Side-chain recognition between a nanobody and a DUF1799 protein

The target is a DUF1799 domain-containing protein from Alcaligenaceae: MWPENLPTFEAFIALSHCWTWVAPAMGRPVRVGIPSAEIESTLRLLRVKRRVRREMFIELRAMERAALEVFESNE

The starting binder is a nanobody (VHH), numbered sequentially along its chain: EVQLVESGGGLVQPGGSLRLSCAASGFTISNYPMSWVRQAPGKGLEWIGVIIIGGPTFYNPSLKSLVTISRDNSKNTLYLQMNSLRAEDTATYYCARDSPESFLSGRPETDIWGQGTTVTVSS

Every structure and outcome here reflects a computed view of the interface, not a laboratory measurement.

1. With the mutation T to M at position 110, the binder is predicted to bind the target less readily. This CDR3 threonine has no steady target contact, and the methionine variant cannot be placed with confidence, so contacts do not explain the loss. The starting sequence remains the working design.

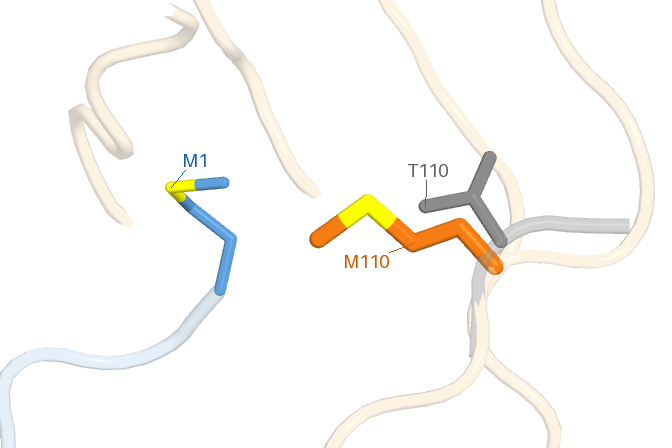
T to M at binder position 110 near target M1, with the old side chain gray, the new one orange and the target blue. These views use one predicted model apiece and draw its polar contacts as dashes; the discussion ignores those that don't recur across predictions.

2. The variant L to V at position 104 is predicted to be on par with the working design. The shorter CDR3 side chain still meets target A67 and F71 but no longer reaches F12, which suggests that this contact is dispensable here. Leucine stays.

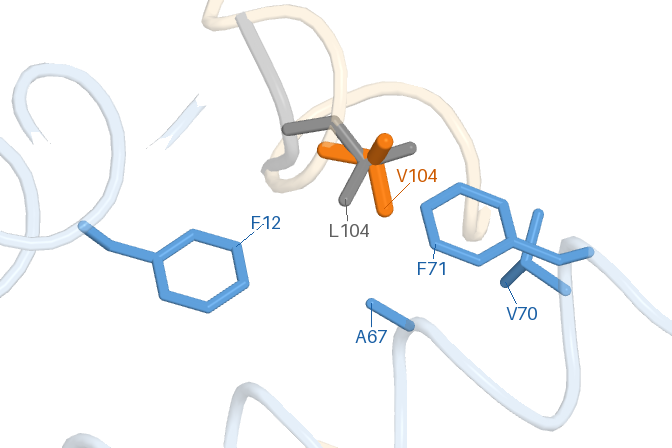
L to V at position 104, with target F12, A67, V70 and F71.

3. With V to N at position 50, the modelled association seems to deteriorate sharply. Valine in CDR2 rests against target W2, whereas asparagine yields no reliable pose. A polar amide may be costly to bury beside the indole ring, and valine is kept.

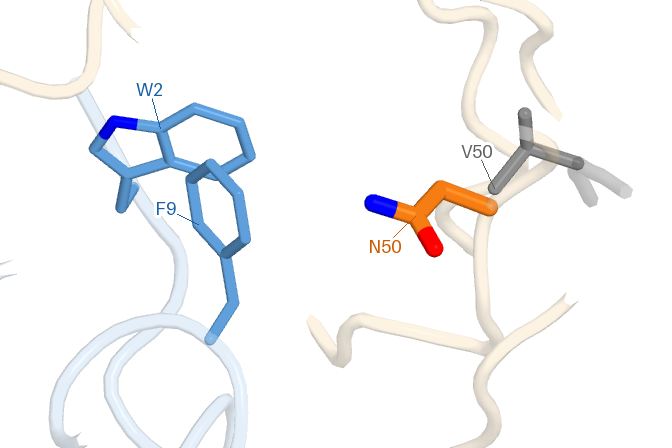
V to N at position 50, with target W2 and F9.

4. After P to W at position 108, the binder is expected to bind more readily. The CDR3 proline lies against target M1 and W2; tryptophan instead covers P3, E4 and F9, with a backbone hydrogen bond to E4. Elsewhere, binder V37 gains target W2 as binder V50 and S102 lose it, binder P61 gains target M1, and binder F58 loses target F9. The broad ring probably buries more surface, though the rearrangement may also contribute. This variant becomes the working design.

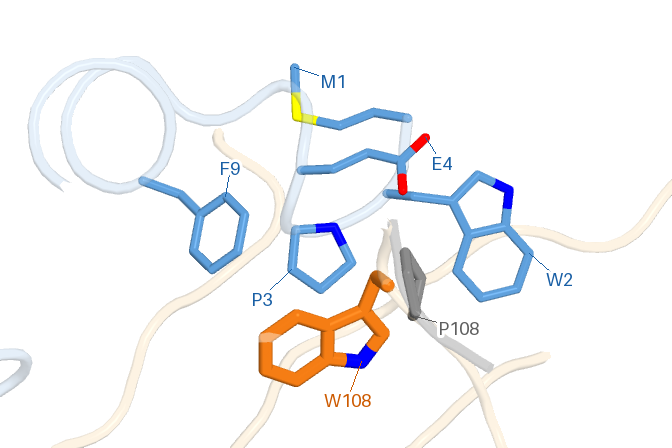
P to W at position 108, with target M1, W2, P3, E4 and F9.

5. The mutation I to V at position 52 gives a binder predicted to be looser than the working design. One carbon shorter, the CDR2 side chain trades target M63 for A66. The small alanine plausibly offers less hydrophobic packing than methionine, and isoleucine is retained.

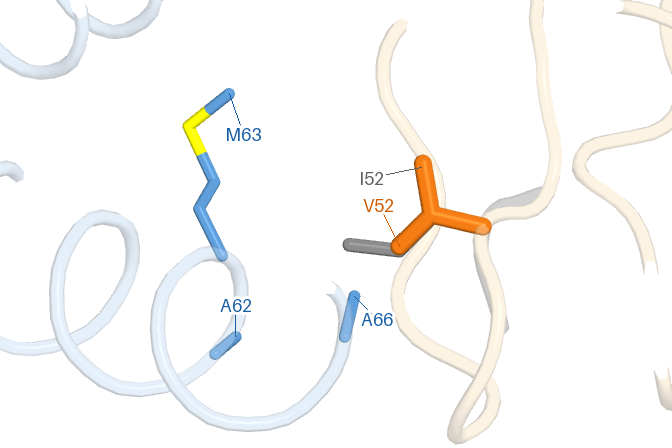
I to V at position 52, with target A62, M63 and A66.

6. With F to I at position 103, the computed association seems to improve. Isoleucine keeps this CDR3 position against target F12 and M63 while giving up A66. Meanwhile binder F58, P61 and L104 pick up target F9, L6 and A67, respectively, so the smaller side chain may let the surrounding interface settle closer. The mutation is carried forward.

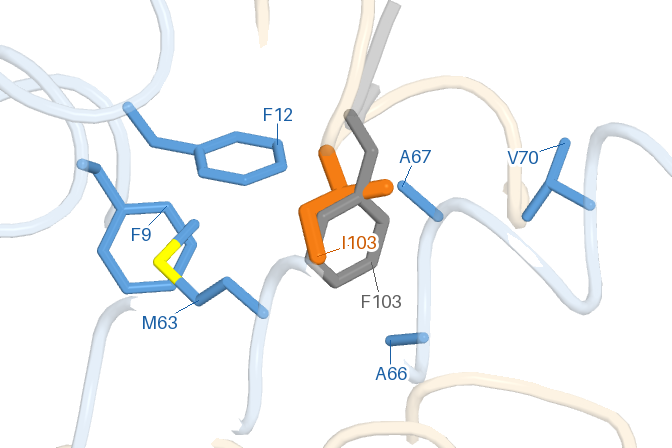
F to I at position 103, with target F12, M63 and A66.

7. Carrying P to Y at position 56, the binder is predicted to engage the target more readily. Proline in CDR2 touches only target A62, while tyrosine extends to E59 as well. Its ring probably covers more of this helix, where even glutamate offers nonpolar carbons to lean on. Tyrosine joins the working design.

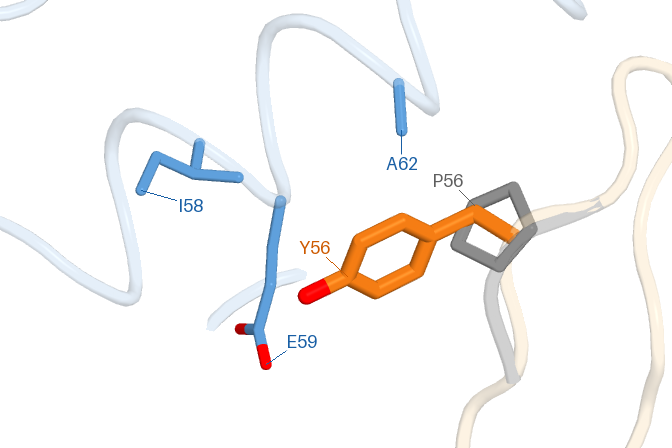
P to Y at position 56, with target I58, E59 and A62.

8. The variant R to N at position 107 matches the working design in predicted binding. Both CDR3 side chains only graze target E4, so arginine's positive charge apparently earns little from the nearby acid. The mutation is not adopted.

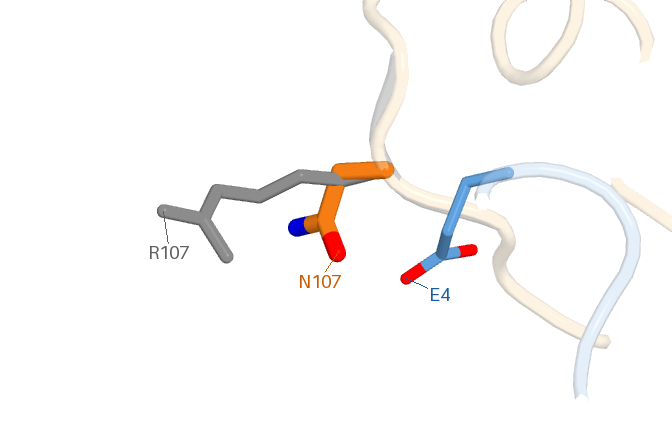
R to N at position 107, with target E4.

9. With L to I at position 104, the modelled association seems to hold. The isomer keeps target A67 and F71 but drops V70, while binder I103 shifts from target F12 to A66 and A67. This hydrophobic patch appears to accept either branching pattern. Leucine remains.

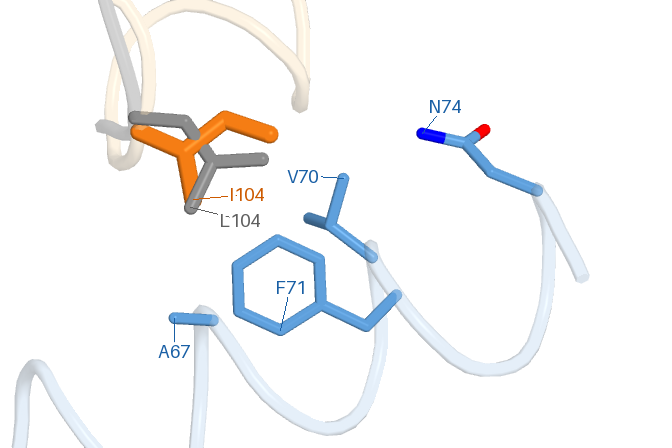
L to I at position 104, with target A67, V70 and F71.

10. After W to F at position 108, the binder is expected to bind less readily. Phenylalanine preserves the packing against target P3 and F9, but the backbone hydrogen bond to E4 disappears. Binder V37 also leaves target W2, and binder I103 exchanges target F12 for A66 and A67. The larger indole may seat the loop better, and it stays.

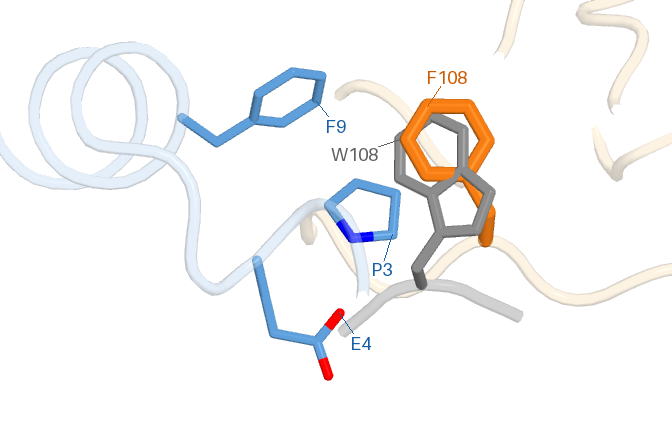
W to F at position 108, with target P3, E4 and F9.

11. The mutation Y to L at position 56 loosens predicted binding. Leucine reaches the same target residues, E59 and A62, although binder I52 loses its contact with target A62. A flat ring may cover this surface more fully than a branched chain does. Tyrosine is kept.

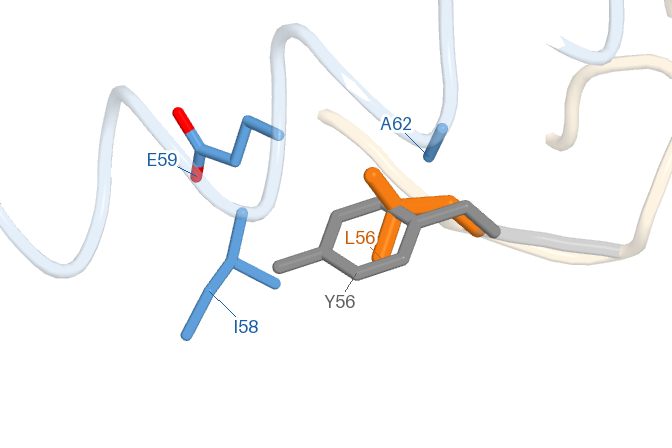
Y to L at position 56, with target I58, E59 and A62.

12. With F to H at position 58, the computed association seems to deteriorate greatly. This CDR2 phenylalanine sits among target L6, T8, F9, E59 and M63, bridging parts of the chain that are distant in sequence. Histidine gives no dependable arrangement of the complex, perhaps because its smaller, polar ring suits this largely hydrophobic site poorly. Phenylalanine stays.

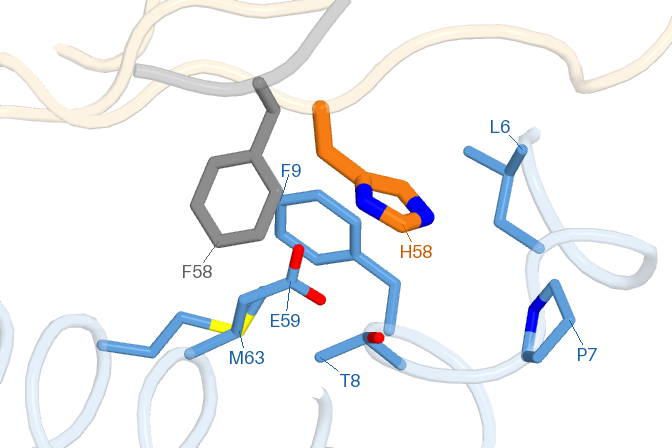
F to H at position 58, with target L6, T8, F9, E59 and M63.

13. Given G to L at position 106, the binder is predicted to bind as before. The CDR3 glycine skims target E4 and I13, and leucine settles against I13, while binder I103 trades target F12 for A67. The added packing brings no evident net benefit, so glycine remains.

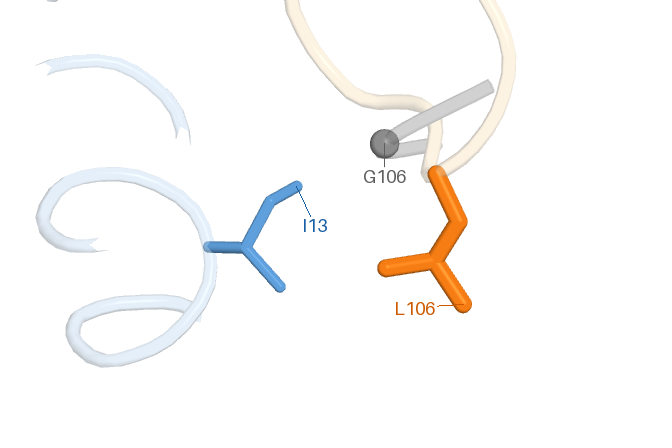
G to L at position 106, with target I13.

14. The variant I to L at position 103 is modelled as about as tight as the working design. Leucine meets target A66 in place of F12 and M63, and binder I52 loses target A62. The contacts alone do not explain why these losses are tolerated. Isoleucine is retained.

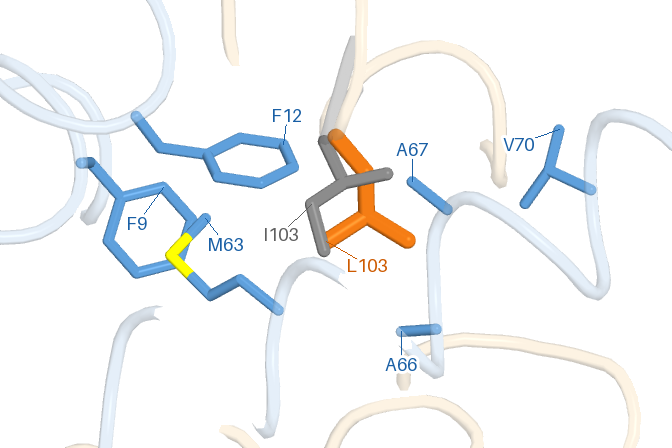
I to L at position 103, with target F12, M63 and A66.

15. With I to F at position 53, the predicted association seems to weaken. Either CDR2 residue lies against target A66 and E69, but with phenylalanine, binder I103 moves off target F12 and M63 onto A66 and A67. The ring may crowd its neighbors, although the previous variant loses those same contacts without penalty. The working design is unchanged.

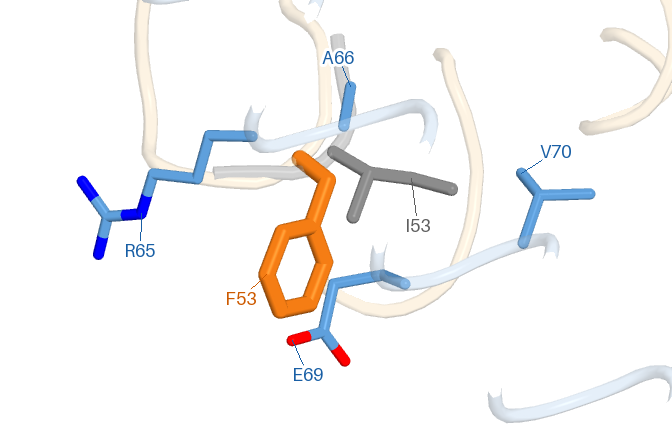
I to F at position 53, with target A66 and E69.

16. After P to F at position 100, the binder is expected to bind less readily. The CDR3 proline touches target V70, and phenylalanine adds A66 and A67. Binder L45 gains target W2 and binder L104 gains target F12, but binder F58 loses target L6 and binder I103 loses target F12 and M63. Extra bulk, or the loss of proline's rigidity, may disturb the fit more than the new contacts repay. Proline stays.

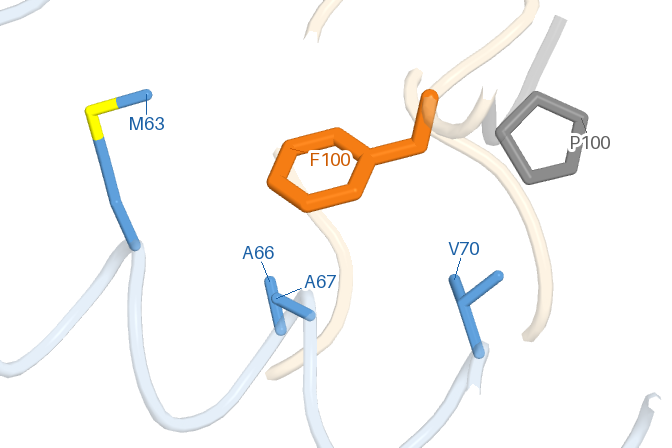
P to F at position 100, with target A66, A67 and V70.

17. The mutation L to M at position 104 leaves predicted binding level with the working design. Methionine holds target V70 and F71 but releases A67, while binder I103 gives up target F12 for F9, A66 and A67. The two neighbors seem able to share this patch in several ways. Leucine is kept.

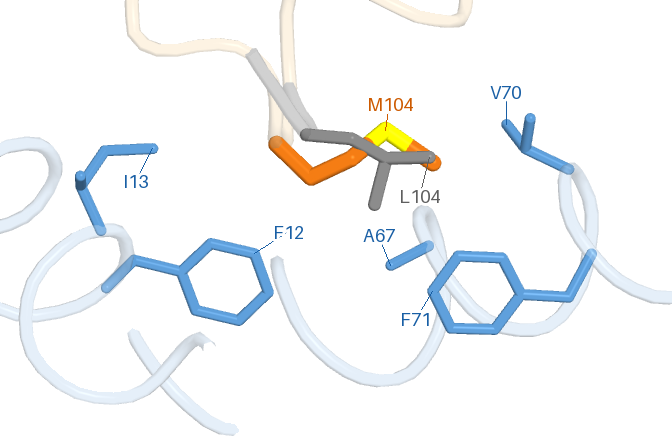
L to M at position 104, with target F12, A67, V70 and F71.

18. With F to W at position 58, the modelled association seems to deteriorate severely. Tryptophan keeps target L6, T8, F9 and M63 and swaps E59 for P3. Binder Y56 gains a hydrogen bond to target E59, and binder I103 moves from target F12 to A67. These exchanges hardly account for so large a loss, but the result with histidine also suggests a site sensitive to ring size and polarity. Phenylalanine remains.

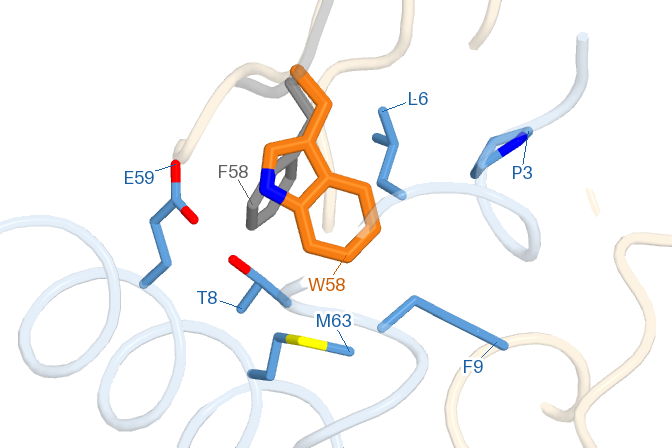
F to W at position 58, with target P3, L6, T8, F9, E59 and M63.

19. Carrying E to S at position 101, the binder is predicted to bind much as before. The CDR3 glutamate only brushes target V70 and N74, and serine makes no lasting contact, so there is apparently little to lose. The mutation is not carried forward.

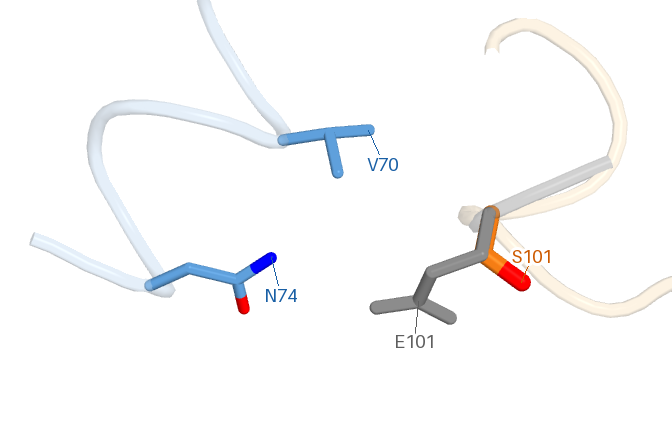
E to S at position 101, with target V70 and N74.

The best design combines P to W at position 108, F to I at position 103 and P to Y at position 56. It has a confidently modelled interface and is predicted to bind far better than the start.

Its sequence is: EVQLVESGGGLVQPGGSLRLSCAASGFTISNYPMSWVRQAPGKGLEWIGVIIIGGYTFYNPSLKSLVTISRDNSKNTLYLQMNSLRAEDTATYYCARDSPESILSGRWETDIWGQGTTVTVSS

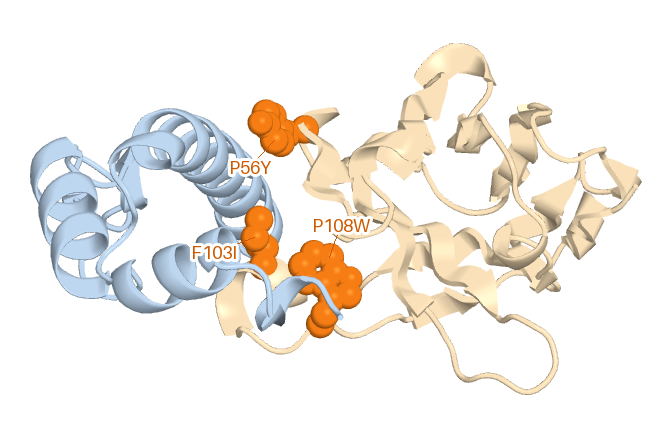
The final complex, with the target pale blue, the binder pale orange and the side chains that differ from the start as orange spheres.

The predictions favor a largely hydrophobic binding face fitted to the target's N-terminal segment and its helical surface from E55 to F71. Aromatic binder residues carry much of it: phenylalanine at 58 against target L6, F9 and M63, tryptophan at 108 over target P3 and F9, and tyrosine at 56 along target E59 and A62. In the framework, W47 covers the target's N-terminus and K64 forms a salt bridge with target E55, though no variant tests either.

Around these rings, the predictions favor compact nonpolar binder residues: valine at 50, isoleucine at 52 and 53, proline at 100, and isoleucine or leucine at 103. Position 104 accepts leucine, valine, isoleucine or methionine, and 101, 106 and 107 tolerate the mutations tried. The changes most strongly disfavored are asparagine at 50 and histidine or tryptophan at 58. Also best avoided are phenylalanine at 53, 100 or 103, smaller side chains at 52, 56 or 108, and methionine at 110. On this target, predicted binding appears to depend more on how well each side chain fits than on how many residues it touches.